# Antibody substitutions against a YbjN domain-containing protein

Our target is the YbjN domain-containing protein from Sphingomonas parva: MIFATALFAWLTLAGTPDAREEAIRSTQGDVEGYAYDTNVGLRRNGVTWGIVDAVGAGRCRTKFLLEEDHAVTVDWSAVTGVRGVKYEVELLARKPADTVAFELDLEDQARNFGEVFAYLVDACRG

We start from this antibody Fv, with VH and VL each numbered sequentially: VH: QVQLQQSGTELKKPGASVKISCKATGYVKTEHFMEWIKQRPGHGLEWIGEIYTSDGKTNYNENFKGKATFTANTSSNTVYMQLSSLTSEDSAVYYCARKGPNHALGYWGQGTLVTVSA VL: DIVMTQSQKFMSTSVGDRVSVTCKASQNIDNYLAWYQEKPGQSPKTLIYSASNRYSGVPDRFTGSASGTDFTLTITNVQSEDLAEYFCQQSYDYPWTFGGGTKLEIK

The predicted pose of the binder on its target:
Amino acid sequence: MIFATALFAWLTLAGTPDAREEAIRSTQGDVEGYAYDTNVGLRRNGVTWGIVDAVGAGRCRTKFLLEEDHAVTVDWSAVTGVRGVKYEVELLARKPADTVAFELDLEDQARNFGEVFAYLVDACRG
Amino acid sequence: QVQLQQSGTELKKPGASVKISCKATGYVKTEHFMEWIKQRPGHGLEWIGEIYTSDGKTNYNENFKGKATFTANTSSNTVYMQLSSLTSEDSAVYYCARKGPNHALGYWGQGTLVTVSA
Amino acid sequence: DIVMTQSQKFMSTSVGDRVSVTCKASQNIDNYLAWYQEKPGQSPKTLIYSASNRYSGVPDRFTGSASGTDFTLTITNVQSEDLAEYFCQQSYDYPWTFGGGTKLEIK
């Protein structure tokens, strides 16, 4: 089995602290919009739920609202890697129970989500 | 939850055409694939094709090119499949389904029975 | 086209038993395999996708597994309401294709 693994590296923007924080807020907003508009699933512990919506849950935290009133909160600062394969984006974590995957209809959507997620992970490290 | 409601049973003569609707209600995304599946007794399930609701792009199974045509009305969250030049081989139950994770079929409509007889 | 083969057309079991429905792909499809349940008089329902991931609302007595190109749907503690036809489907490459189905009968 050959995985096409891509860790999307963002150029670090050496802006002012206010510019970096604004970029984080803006990018979290993009994630929320993508999650609301796009047919996307969230898989955790072998079970996938359709994503209904996403909302901010503080700096570098996004709460994904799922079908049947389930929810998963991602702390972008705790993500150890972002891996894209075909239609999926995995958020790697030190604890297996915190590992999640996002499942998209199109490969381009998975790449776009992966790039946005990789930016947040990098920007939220600190 | 999403619910898919299909149009009712159709009785047609050979050579006619039929247009089946599939309306999505409930929690509805603006960008997703709607899939079409054919089921004949003794022949299992066949994937007919799919339409992406935001831009109307389609993918057809080669076996159904020229037979099936998909359209979408985004303002009413409805997709349509037209079957042309009907023959007895087109007698089947037709399902719409919303694509789910990893291109699996997610939510299914209730099915539309099409019967073609002289 | 990728051919999906369900070699057993009919299976019979009893309430409380464990049963396995099998499906074989004609080539490597990674984990792009789904299982559907069609009860009499009802439309199909999605049970499993990505070979082993349960769709929301599916009881945990349904499990999917894979070994190479051989895929298995296992039902433990079979219930009378599991009377259905079970189909596999690959989503690795167009066109999407289905297995021929396995009808499960409950004694």

Every structure and every effect on binding you will meet here is a computational prediction, not a measurement.

## Lysine in place of VH Tyr27

Introducing lysine in place of VH Tyr27, in CDR-H1, leaves predicted affinity about unchanged. Neither the starting design nor this mutant settles into a reliable position on the target, so we have no contacts to compare. We keep tyrosine.

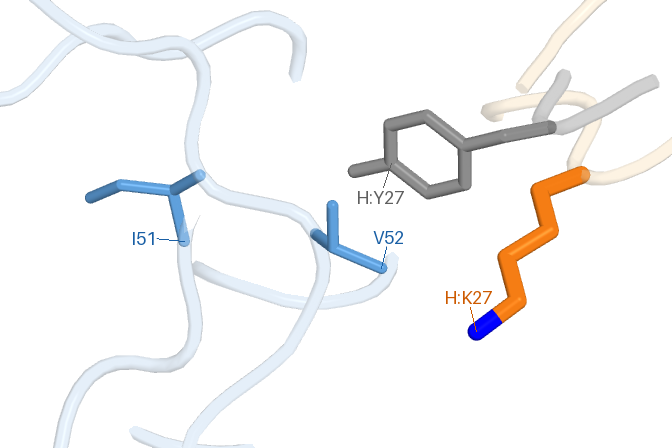
Lysine in place of VH Tyr27 near target Ile51 and Val52, with the old side chain gray, the new one orange and target residues blue. Here and below, any dashes link polar atoms that lie close in one sampled model; only those that persist from model to model count as bonds in the text.

## Valine in place of VH Tyr27

If we put valine in place of VH Tyr27, the binder is expected to bind about as strongly as before. A small hydrophobic side chain leaves the docking as uncertain as a long charged one does. The starting sequence remains the best design so far.

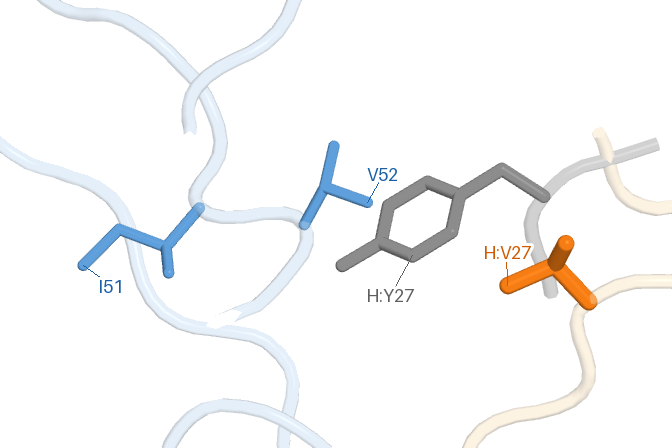
Valine in place of VH Tyr27, with target Ile51 and Val52.

## Arginine in place of VH His103

Next is arginine in place of VH His103, in CDR-H3, and the result is a tighter predicted binder. Now a credible complex appears. The arginine lies against target Tyr87 and hydrogen-bonds to the backbone of target Asp105. Its length and hydrogen-bond donors plausibly help anchor the loop, and we carry it forward.

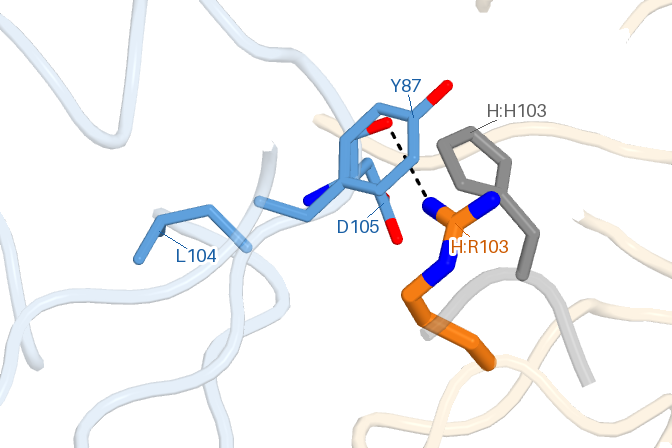
Arginine in place of VH His103, with target Tyr87, Leu104 and Asp105.

## Tyrosine in place of VH Arg103, valine in place of VH Tyr107

Tyrosine in place of VH Arg103, together with valine in place of VH Tyr107, leaves the modelled hold on the target far looser. Before, the arginine met target Tyr87 and Asp105, and VH Tyr107 hydrogen-bonded to target Glu67. Now the binding position is uncertain again. This mutant alone cannot tell us which substitution matters, and we keep neither.

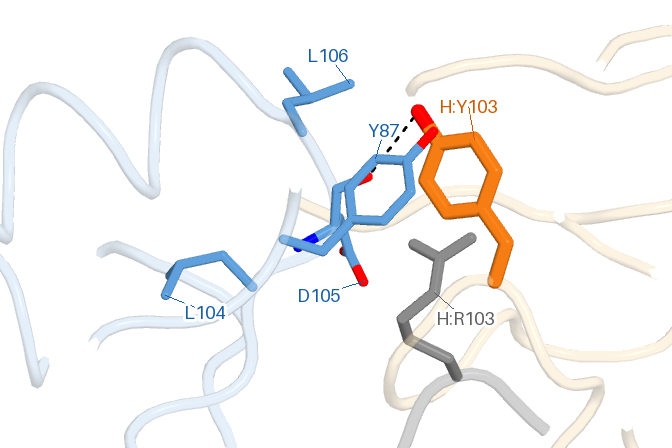
Tyrosine in place of VH Arg103, with target Tyr87, Leu104, Asp105 and Leu106.

## Valine in place of VH Tyr107

Here's my read on valine in place of VH Tyr107 by itself: probably a large loss in predicted affinity. Even with VH Arg103 present, the complex is no longer well defined. Valine has neither the reach nor the hydroxyl to bond with target Glu67, which likely explains it. This substitution could account for the previous loss too, leaving tyrosine at VH 103 an open question. VH Tyr107 stays.

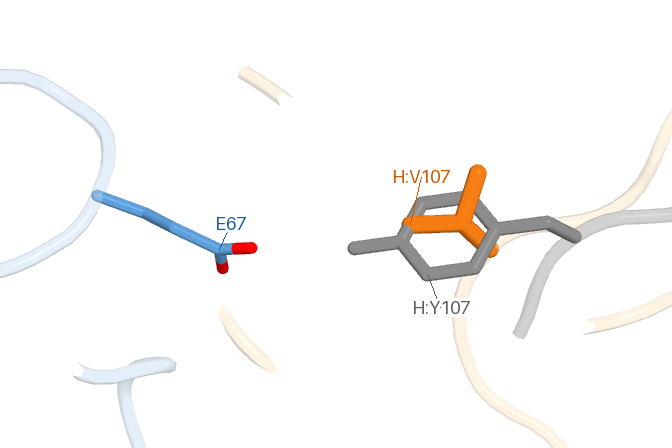
Valine in place of VH Tyr107, with target Glu67.

## Asparagine in place of VH Pro101

The sequence with asparagine in place of VH Pro101 is predicted to bind with much the same tightness. Proline rests against target Val40, Gly41 and Gly50, whereas asparagine touches target Thr48 and hydrogen-bonds to its backbone. Nearby, VH Lys99 gains target Asp105 and VH Asn102 gains target Glu103, while VH His32 loses target Asn39. The exchanges seem to balance, and we keep proline.

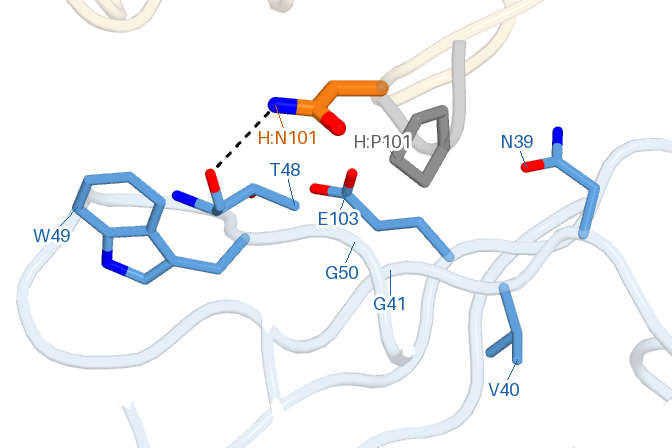
Asparagine in place of VH Pro101, with target residues including Val40, Gly41, Thr48 and Gly50.

## Asparagine in place of VH Arg98, methionine in place of VH Tyr107

Introducing asparagine in place of VH Arg98 and methionine in place of VH Tyr107 sharply decreases computed affinity. The arginine only grazed target Asn39, the tyrosine bonded to target Glu67, and the mutant has no dependable docking. Methionine, like valine, lacks a hydroxyl, so I suspect position 107, though the two substitutions are not separated. Both are dropped.

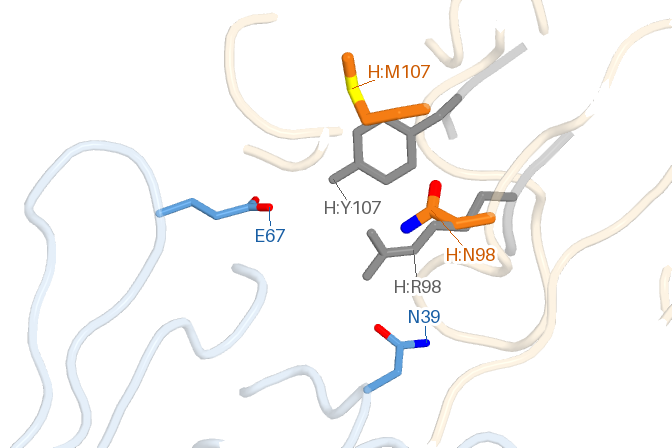
Asparagine in place of VH Arg98 and methionine in place of VH Tyr107, with target Asn39 and Glu67.

## Glycine in place of VH Asn102

If we put glycine in place of VH Asn102, the binder is predicted to bind much more strongly. Asparagine leaned on target Thr48; glycine instead uses its backbone to hydrogen-bond with target Glu103. Losing the side chain may let the loop bend and sit closer.

The effects spread. VH Lys29 now touches target Asn39 and bonds to the backbone of target Val52, and VH Arg98 settles against that same Asn39. VH Phe33 gives up target Asp105, and VH Pro101 gives up target Val40 and Gly41. This mutant becomes the best design so far.

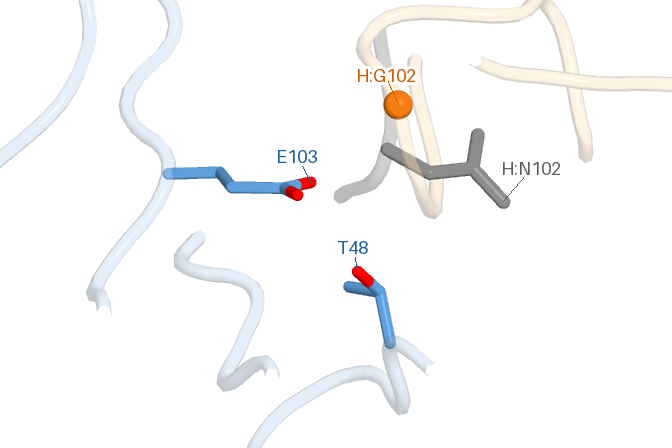
Glycine in place of VH Asn102, with target Thr48 and Glu103.

## Lysine in place of VH Tyr27, arginine in place of VH Lys29

Now we evaluate lysine in place of VH Tyr27 with arginine in place of VH Lys29, and get a far looser predicted binder. Tyrosine touched target Val52 and hydrogen-bonded to target Glu67; lysine keeps only Val52.

Look at VH Lys29, which bonds to the target backbone at Ala35, Tyr36, Thr38, Ile51 and Val52. Arginine loses the Val52 bond and the close fit against target Asp37, Thr38 and Asn39. VH Thr30, Glu31 and Arg98 shed contacts too, although VH Phe33 regains target Asp105.

Arginine's broad tip may not suit a niche that fits lysine's compact one. But we cannot clear lysine at VH 27, since its earlier neutral result came without a defined complex. We keep neither.

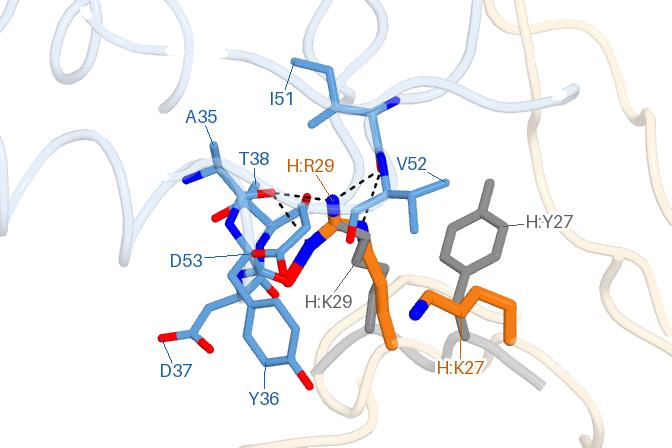
Lysine in place of VH Tyr27 and arginine in place of VH Lys29, with target Ala35 through Thr38 and Ile51 through Asp53.

## Leucine in place of VH Phe33, valine in place of VL Ala51

Leucine in place of VH Phe33, with valine in place of VL Ala51, makes the predicted hold tighter. Phenylalanine touched target Leu106. Leucine keeps that contact, also meets target Asp105, and bonds to it through its own backbone. VH Tyr52 gains target Leu106, while VH Arg98 eases away from target Asn39.

VL 51, in CDR-L2, makes no lasting contact with either side chain. The smaller leucine may allow a closer approach, but no mutant isolates it. Both substitutions go forward.

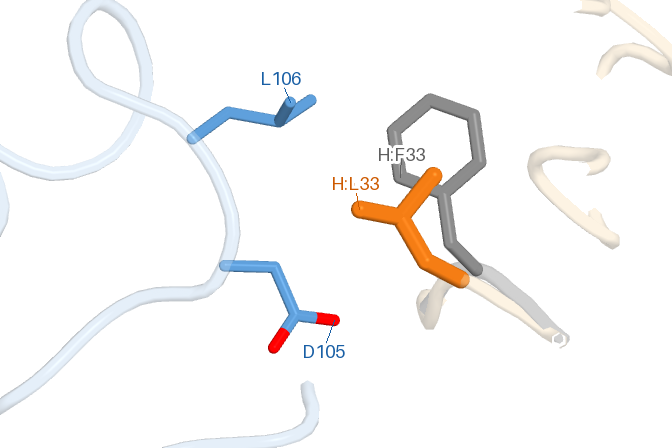
Leucine in place of VH Phe33, with target Asp105 and Leu106.

## Aspartate in place of VH Thr30, valine in place of VL Tyr49

My read on aspartate in place of VH Thr30 plus valine in place of VL Tyr49 is a probable large loss in computed affinity. VH 30 keeps its backbone-to-backbone bond with target Asp37, but now brings a negative charge beside that acid. In the VL framework, valine still touches target Thr48 but loses tyrosine's hydrogen bond to its backbone.

VH Glu31 and Leu33 also lose contacts, and new ones from VH Lys99, VH Pro101 and VL Asn53 apparently do not compensate. Repulsion, the missing bond or both could be responsible, and we drop the pair.

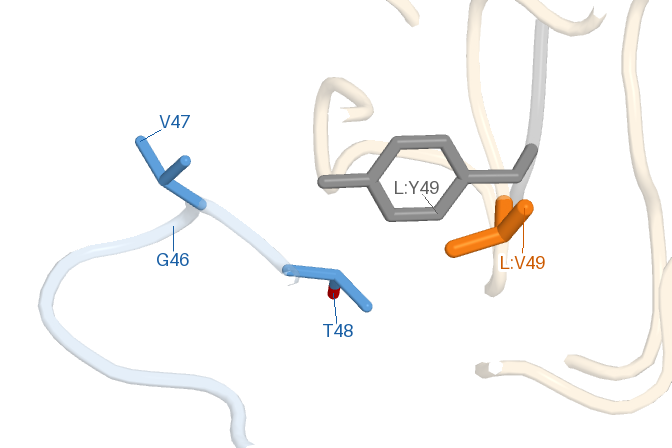
Valine in place of VL Tyr49, with target Gly46, Val47 and Thr48.

## Histidine in place of VH Arg103

The sequence with histidine back in place of VH Arg103 binds about as tightly in the prediction. Histidine keeps target Tyr87 and the bond to the Asp105 backbone, and lies against Asp105, but misses arginine's bond to the Leu104 backbone. VL Tyr32 gains target Lys86, while VH Tyr27 loses target Glu67 and VH Pro101 loses target Trp49.

So arginine's earlier advantage seems to depend on context: with the later substitutions in place, histidine can serve. We stay with arginine.

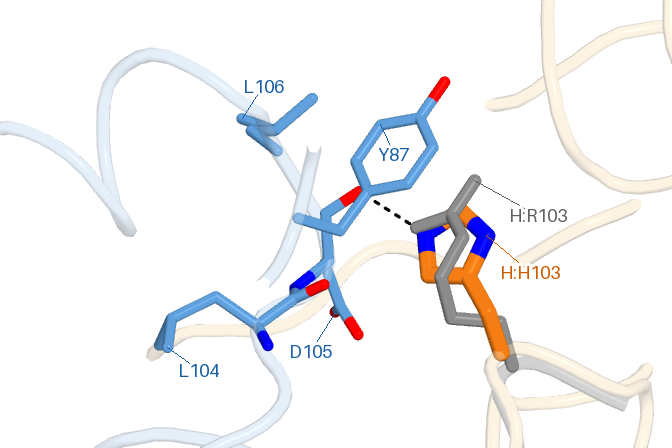
Histidine in place of VH Arg103, with target Tyr87, Leu104, Asp105 and Leu106.

## Alanine in place of VH Pro101

Introducing alanine in place of VH Pro101 leaves expected affinity essentially unchanged. Proline touches target Thr48 and Trp49, and alanine keeps only Thr48. Together with the asparagine mutant, this suggests the proline ring is dispensable. With nothing gained, it stays.

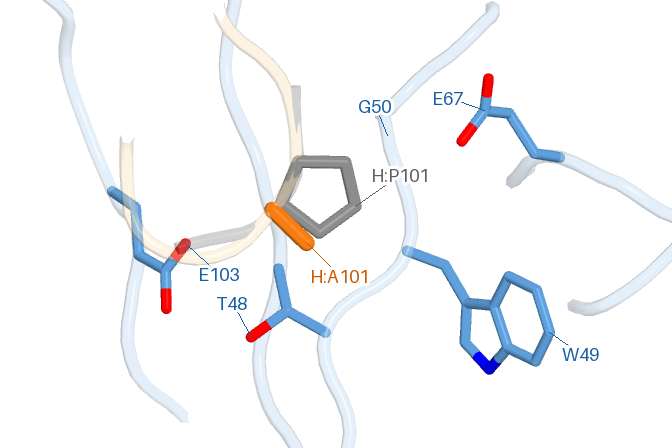
Alanine in place of VH Pro101, with target Thr48, Trp49, Gly50, Glu67 and Glu103.

## Leucine in place of VH Glu31

If we put leucine in place of VH Glu31, the binder is predicted to bind less strongly. Both residues make backbone bonds with target Asp37 and Asn39 and touch target Asp37 and Thr38, so the local contacts do not explain it. Elsewhere, hydrogen bonds disappear from VH Tyr27 to target Glu67, VH Lys29 to target Val52, and VH Leu33 to target Asp105. Perhaps CDR-H1 shifts. We keep glutamate.

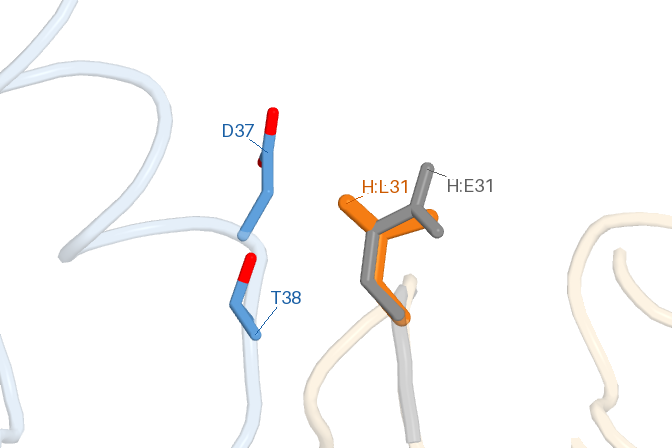
Leucine in place of VH Glu31, with target Asp37 and Thr38.

## What this target wants from a binder

Our best design overall carries VH Leu33, Gly102 and Arg103 with VL Val51. It has a confidently modelled interface and far better predicted binding than the start.

Here is its sequence: VH: QVQLQQSGTELKKPGASVKISCKATGYVKTEHLMEWIKQRPGHGLEWIGEIYTSDGKTNYNENFKGKATFTANTSSNTVYMQLSSLTSEDSAVYYCARKGPGRALGYWGQGTLVTVSA VL: DIVMTQSQKFMSTSVGDRVSVTCKASQNIDNYLAWYQEKPGQSPKTLIYSVSNRYSGVPDRFTGSASGTDFTLTITNVQSEDLAEYFCQQSYDYPWTFGGGTKLEIK

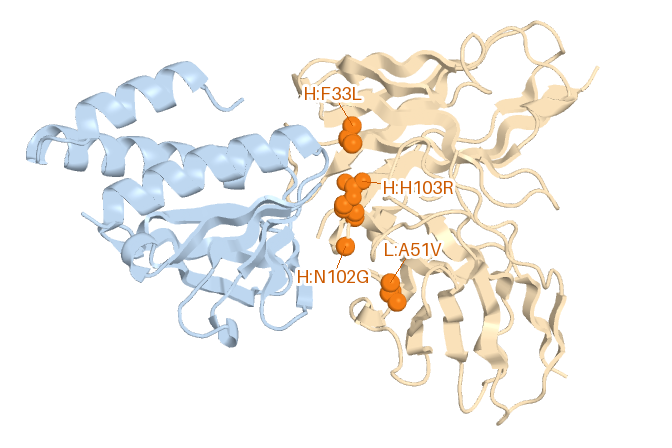
The final complex, with the target pale blue, the binder pale orange and side chains that differ from the start as orange spheres.

The predictions favor a binder that hydrogen-bonds extensively to the target's backbone. In CDR-H1, they favor lysine at VH 29, reaching toward target Ala35 through Asn39, Ile51 and Val52. Beside it sit uncharged threonine at VH 30, glutamate at VH 31 and, probably, leucine at VH 33 against target Asp105 and Leu106.

In CDR-H3, they favor glycine at VH 102 by target Glu103, and a hydrogen-bond donor at VH 103 that can lie against target Tyr87: arginine, or histidine in the improved design. VH 101 tolerates alanine and asparagine.

They also favor keeping tyrosines at VH 107 and VH 27 for target Glu67, and at VL 49 for target Thr48, with the firmest evidence at VH 107. Untested supporting contacts include VH Tyr52 with target Gln109 and a salt bridge from VL Asp93 to target Lys86.

The predictions argue against removing VH Tyr107 or putting leucine at VH 31. More tentatively, since these came only in pairs, they discourage arginine at VH 29 and an acid at VH 30 beside target Asp37.